Q: What is the target?

A: A polymerase beta nucleotidyltransferase domain-containing protein from the PVC group of bacteria, possibly just one domain of it.

Q: The target sequence is: MDDLSDIIERLVESEVDFVLVGGLAAVTHGSSMTTQDIDICCDFSSKNLLRIQAALAGLHPVHRMTTHQVPLELTETNSQALKNLYLDTDWGQLDCLGEILGLGSFEEVKQRSETIVLDGMECLILRIDALITAKEAMSRPKDIETIKQLKAIQRENT

The starting 66-residue minibinder is: QNPDDAEDEERFERTVDQFLFIFKIYKEKKNEEEIEELKDEMEKQMEDEFGEDRLREFMRLLKELQ

This is the structural model for those sequences.
Amino acid sequence: MDDLSDIIERLVESEVDFVLVGGLAAVTHGSSMTTQDIDICCDFSSKNLLRIQAALAGLHPVHRMTTHQVPLELTETNSQALKNLYLDTDWGQLDCLGEILGLGSFEEVKQRSETIVLDGMECLILRIDALITAKEAMSRPKDIETIKQLKAIQRENT
Amino acid sequence: QNPDDAEDEERFERTVDQFLFIFKIYKEKKNEEEIEELKDEMEKQMEDEFGEDRLREFMRLLKELQ
């Protein structure tokens, strides 16, 4: 039930530099949509990517884009080519993005984030206005209801 | 072009980037039979998800890595 927050705990404990985005960020802001996936924006330095790999130790992470079940095996050298990382783990999906459409690079995303406490842990989450911007830039039909909910929440908070 | 092509094109590009990354790892560490098995699976996935024209583009990019 709390496998998603357990993954986040692993990321925090491994000192991964990241911001919560996507569906889990929307739910955290009060959207009623459910999600089984964690989306983060993070620094794609080899150091940070290797920390992500360490955080997932024992969870059997595999690259989810192929059906071939290829294990996650990053090195300092091979990680330099990555721009995004899409994983299945024993505790659920983790998608890592180096840039967010509509917002920009990880540094720009961090500037539009805020600190929250999830299950006693501090982590960064994309602010609600930036999350709306990102979902509108994606222009996906499945996000229409989430965008409406976020806008309603935003109006209540102002 | 189709009004939905922008989303499909971005999805295609992300898929190709991941497939090429994984293929490079396999070429470095695996034998030829394992590499060919991965390649066949990726080509089937690419055709099923994106169609024959985009499969041909992916196959051209794979050939450039060899």

Where does it sit?

A: Two binder helices face a site made mostly of loops, including the target's Met65, Thr66, Thr67, His68 and Val70, with helical Asn78 and a strand from Asn84 to Tyr86. Residues numbered 63 or higher here are the target's; lower ones are the binder's. All structures and outcomes come from prediction, not measurement.

Q: In the first trial, is predicted binding lost with I25L?

A: No, it's gained. On the first helix, Ile25 only grazes the target's Asn78, while leucine rests against it, perhaps because it branches farther from the backbone. Leu25 enters the working design.

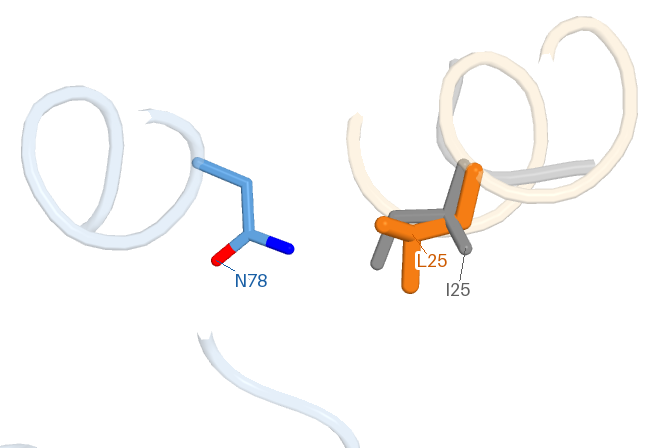
I25L near target Asn78, with the old side chain gray, the new one orange and target residues blue. Dashes in these pictures mark polar contacts in a single prediction; some don't hold up in repeat predictions, and the text doesn't count them.

Q: What do Y26I and M42Q together do to predicted affinity?

A: They reduce it sharply, leaving no reliable pose. Tyr26, on the first helix, hydrogen-bonds to the target's His68 and lies against Val70; Met42, on the second, brushes Thr66. Either replacement could be responsible.

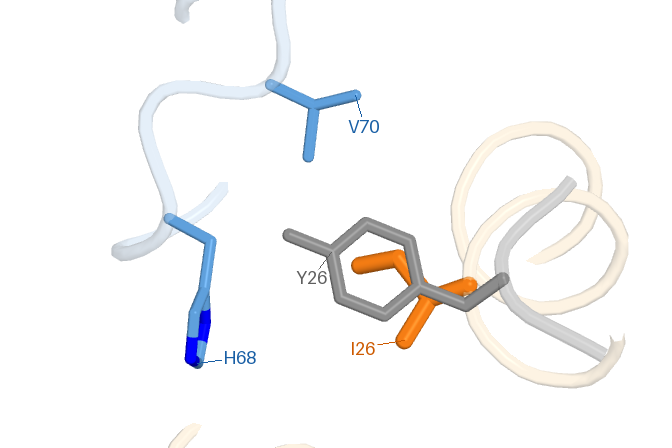
Y26I with target His68 and Val70.

Q: Would the K29H, M42H variant be a stronger or weaker candidate?

A: Far weaker, the model suggests, with no dependable pose. Lys29, on the first helix, forms a salt bridge with the target's Glu73 that shorter, mostly neutral histidine would struggle to keep. But Met42 changes too, so the cause is unresolved.

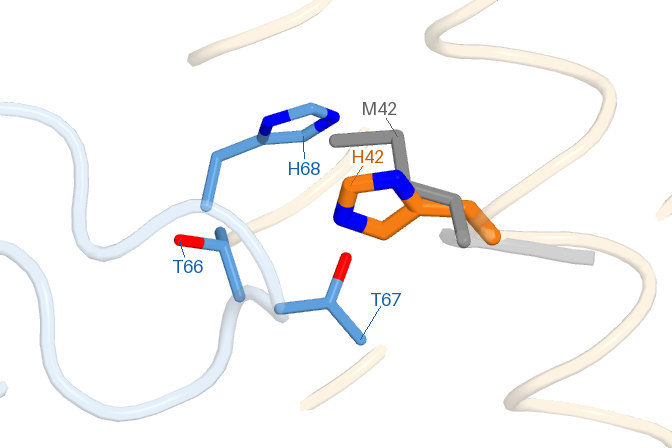
M42H with target Thr66, Thr67 and His68.

Q: True or false: R14N with F21H is predicted to bind less tightly than the working design.

A: False; it's predicted to bind more tightly. On the first helix, Asn14 leans on the target's Lys83, where arginine hydrogen-bonded to Tyr86. His21 gives up phenylalanine's contacts with His63 and Leu74, but keeps Asn78 and Leu82 and adds a hydrogen bond to Asn78's backbone. Leu25 now meets Val70 and Glu73. Both changes stay, though their shares are unknown.

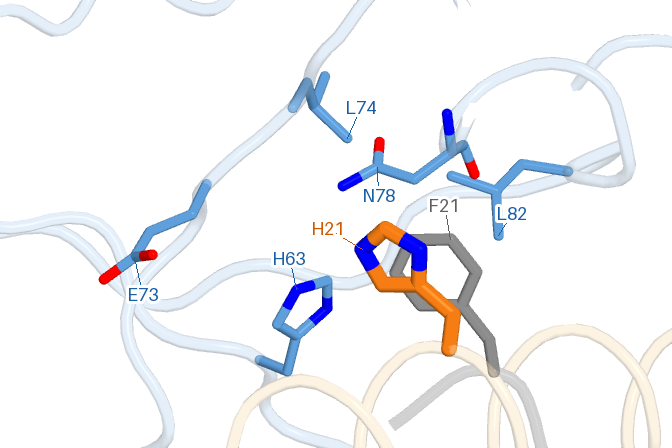
F21H with target His63, Leu74, Asn78 and Leu82.

Q: Does Q45K render the binder less effective?

A: No; about equally effective in the model. Gln45, on the second helix, hydrogen-bonds to the backbone of the target's Met65, whereas lysine only skims Met65 and Thr66. That bond seems dispensable, but the working design keeps glutamine.

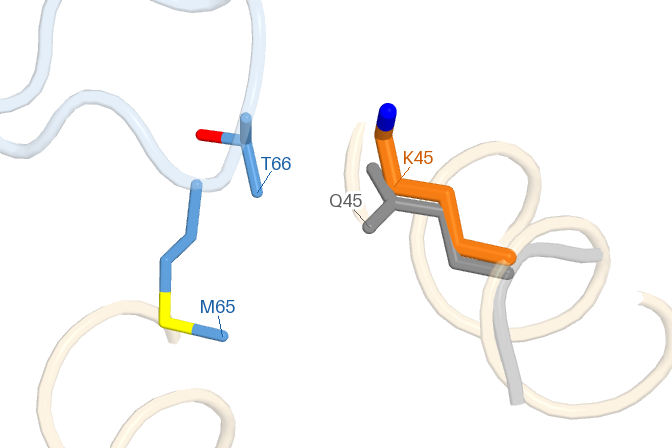
Q45K with target Met65 and Thr66.

Q: Does M42Q alone make this a weaker binder?

A: Yes, much weaker by prediction, with no trustworthy pose. Met42 now lies against the target's Thr66. Every variant with a polar replacement here loses its pose, so hydrophobic methionine may support the interface or the binder's own helix packing.

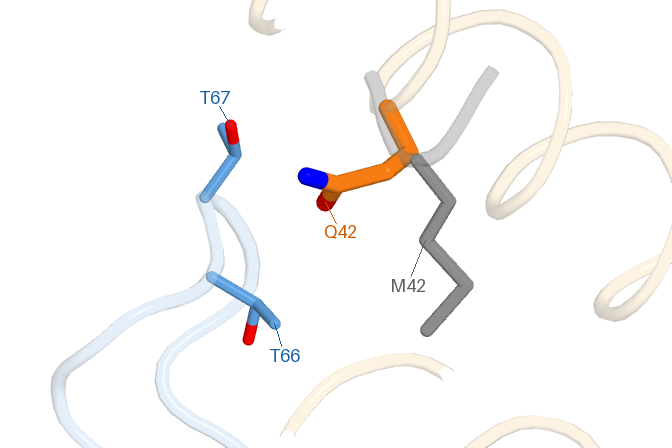
M42Q with target Thr66 and Thr67.

Q: Is predicted binding lost with E41D?

A: Yes, it declines steeply. From the second helix, Glu41 lies along the target's Thr66, Thr67 and His68, hydrogen-bonding to His68 and to Thr67's side chain and backbone. Aspartate holds only His68. The charge is unchanged, so the shorter reach probably matters.

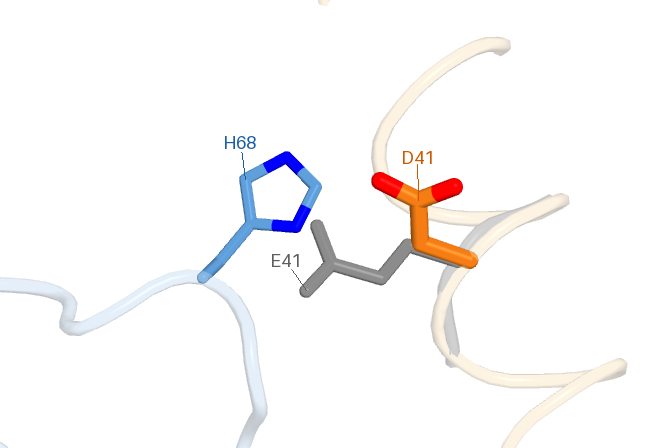
E41D with target His68, the old binder laid onto the new pose.

Q: What do Q18M, E37L and E41D do to predicted affinity?

A: They reduce it greatly. On the first helix, Met18 adds the target's Leu82 and Leu85 to glutamine's Met65 contact. On the second, Leu37 hardly reaches His68, like the glutamate before it, and Asp41 touches His68 without hydrogen bonding. E41D is costly alone, and the extra hydrophobic contact doesn't rescue it.

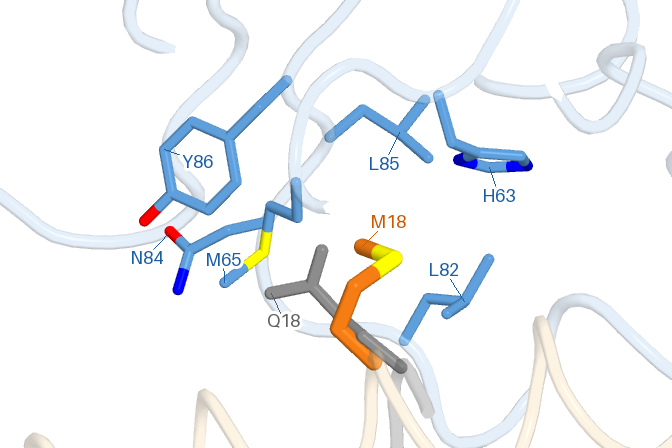
Q18M with target Met65, Leu82 and Leu85.

Q: Would E10H, F19Y and Y26Q give a stronger or weaker candidate?

A: Weaker, the prediction suggests. All sit on the first helix. His10 removes a like-charge pairing with the target's Glu99, and Tyr19 adds Thr66 to phenylalanine's Met65 contact. Gln26 keeps Val70 but loses His68. Losing that ring may outweigh the rest, though nothing isolates it.

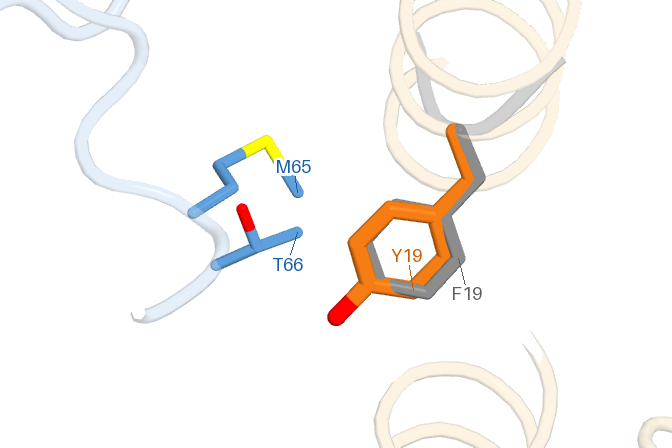
F19Y with target Met65 and Thr66.

Q: True or false: H21Q is predicted to bind less tightly than the working design.

A: True, far less tightly, and no convincing pose emerges. Glutamine can hydrogen-bond too, but lacks the ring that His21 sets against the target's Asn78 and Leu82. Since phenylalanine also holds a pose, the ring probably matters.

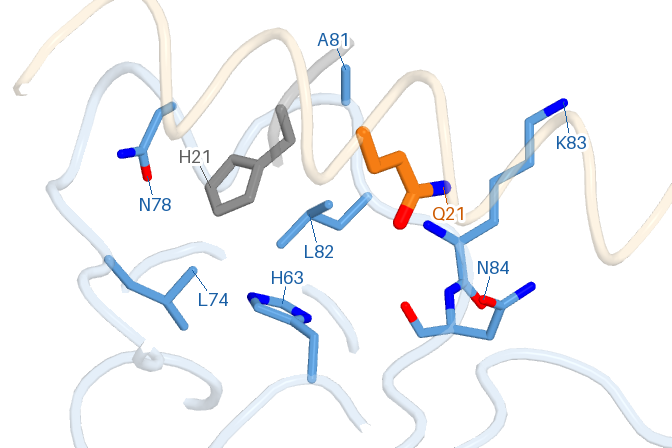
H21Q with target Asn78, Leu82 and neighbors.

Q: Does N14S render the binder less effective?

A: No; it's predicted to be about as effective. Serine trades contact with the target's Lys83 for a hydrogen bond to Asn84, apparently an even exchange. Asn14 stays.

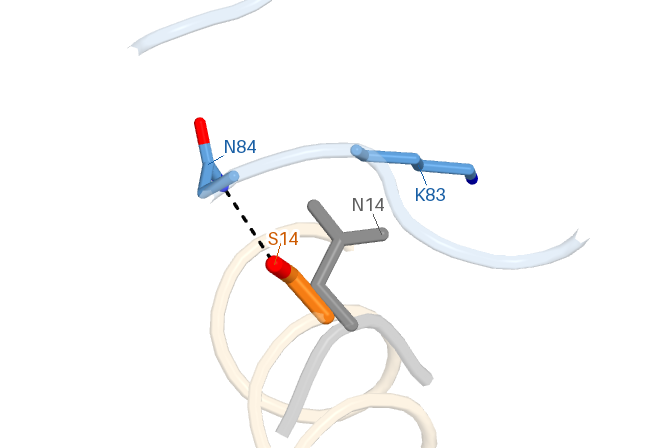
N14S with target Lys83 and Asn84.

Q: Does E41A make this a weaker binder?

A: Yes, far weaker in the model. Alanine's methyl group scarcely reaches the target's Thr67 and His68 and can make none of glutamate's hydrogen bonds. Tyr26 also loses His68.

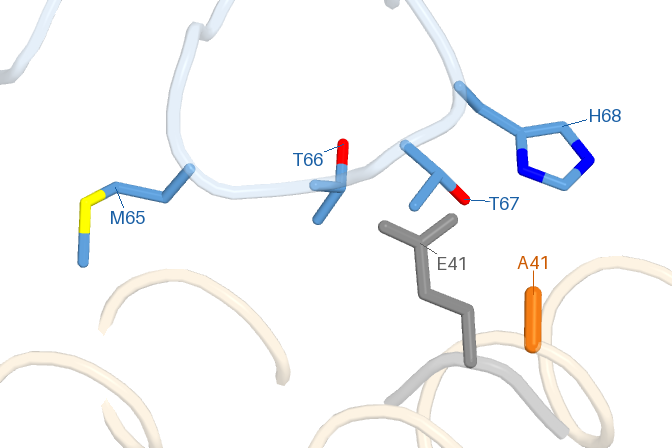
E41A with target Met65 through His68.

Q: Is predicted binding lost with E41Q?

A: Yes, it declines heavily. Glutamine still hydrogen-bonds to the target's Thr67 and His68, but loses the Thr67 backbone bond and the Thr66 contact. Alongside aspartate's result, this suggests the position needs both length and a carboxylate, whose oxygens both accept hydrogen bonds.

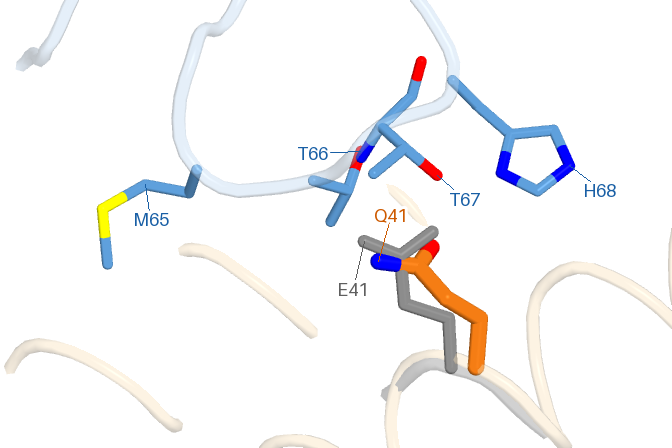
E41Q with target Met65 through His68.

Q: What do L25V and Y26E do to predicted affinity?

A: They reduce it substantially. Shorter Val25 meets the target's Asn78 instead of Val70 and Glu73. Glu26 keeps Val70 but loses His68, and binder Leu38 leaves Thr66 and His68. Thinner hydrophobic cover on this loop may be the cause, though the changes can't be separated.

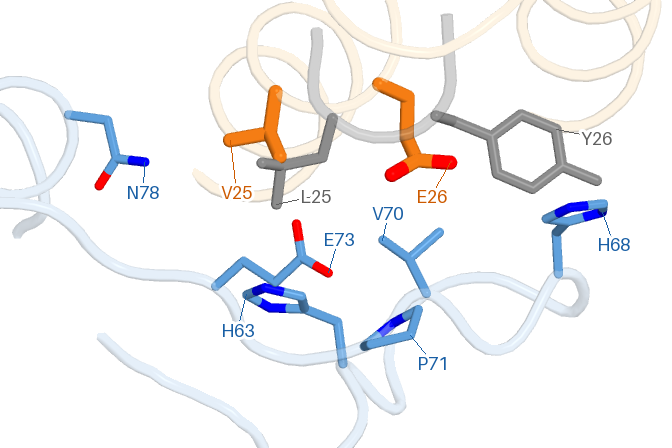
L25V and Y26E with target His68, Val70, Glu73 and Asn78.

Q: Would D17N, F19Y and E37D give a stronger or weaker candidate?

A: Stronger, by prediction. On the first helix, neutral Asn17 settles against the target's Ala81, which aspartate only grazed, and Tyr19 spans Met65 and Thr66. Asp37 hydrogen-bonds to His68, which the longer glutamate hardly reached. Binder Ile22 also gains Met65. All three join the working design, with the credit undivided.

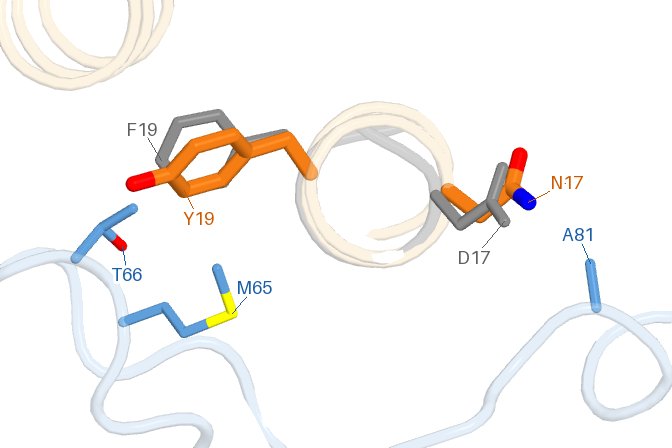
F19Y and D17N with target Met65, Thr66 and Ala81.

Q: True or false: Y19F with D37E is predicted to bind less tightly than the working design.

A: True, less tightly. Phe19 loses the target's Thr66, Glu37 loses the His68 hydrogen bond, and Asn17 slips off Ala81. Tyr19, Asp37 or both therefore seem to contribute.

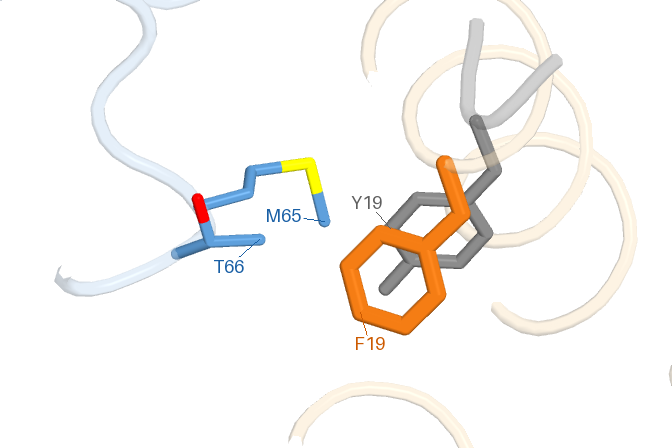
Y19F with target Met65 and Thr66.

Q: Do N17F, Q18T and L38N render the binder less effective?

A: Yes, far less effective in the model, and the pose shifts. Bulky Phe17 finds no lasting partner in place of the target's Ala81. Thr18 keeps Met65 but trades Asn84 for His63. On the second helix, Asn38 hydrogen-bonds to His68, replacing leucine's packing against Thr66 and His68. Lost packing may matter, but no single change can be blamed.

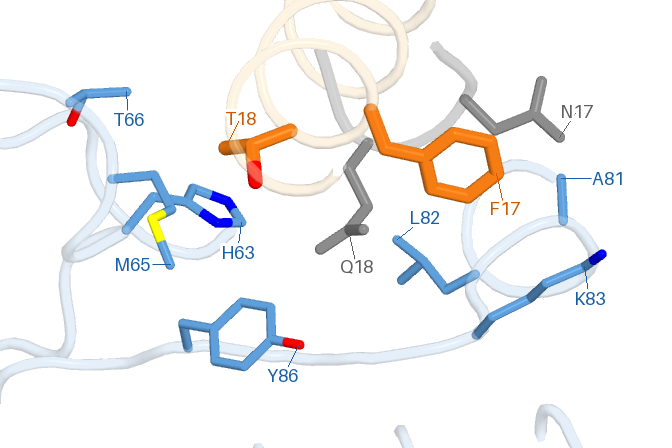
Q18T and N17F with target His63, Met65 and Ala81.

Q: Which design is best overall?

A: The one carrying R14N, D17N, F19Y, F21H, I25L and E37D, predicted to bind far better than the start, with a confidently modelled interface.

Its sequence is: QNPDDAEDEERFENTVNQYLHIFKLYKEKKNEEEIEDLKDEMEKQMEDEFGEDRLREFMRLLKELQ

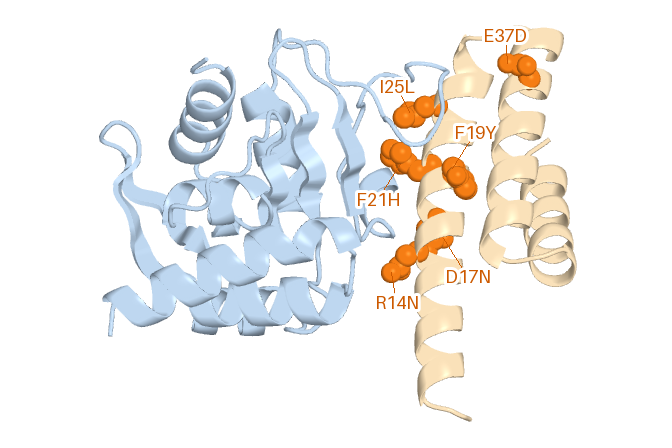
The final complex, target pale blue and binder pale orange, with side chains that differ from the start as orange spheres.

Q: What does this target want from a binder?

A: The predictions favor a close hold on the target loop from Met65 to Val70. The clearest preferences are Glu41 for hydrogen bonds to Thr67 and His68, hydrophobic Met42, and a ring at 21, with histidine also bonding to Asn78's backbone. Leucine beats isoleucine at 25.

With less direct support, they favor Tyr19, Ile22, Tyr26 and Leu38 covering that loop, Asp37 bonding to His68, Asn17 against Ala81, and Lys29 pairing with Glu73. Position 14 accepts asparagine or serine, and 45 glutamine or lysine.

They argue against shortening or neutralizing Glu41, putting a polar residue at 42, or removing the ring at 21, and more tentatively against replacing Tyr26.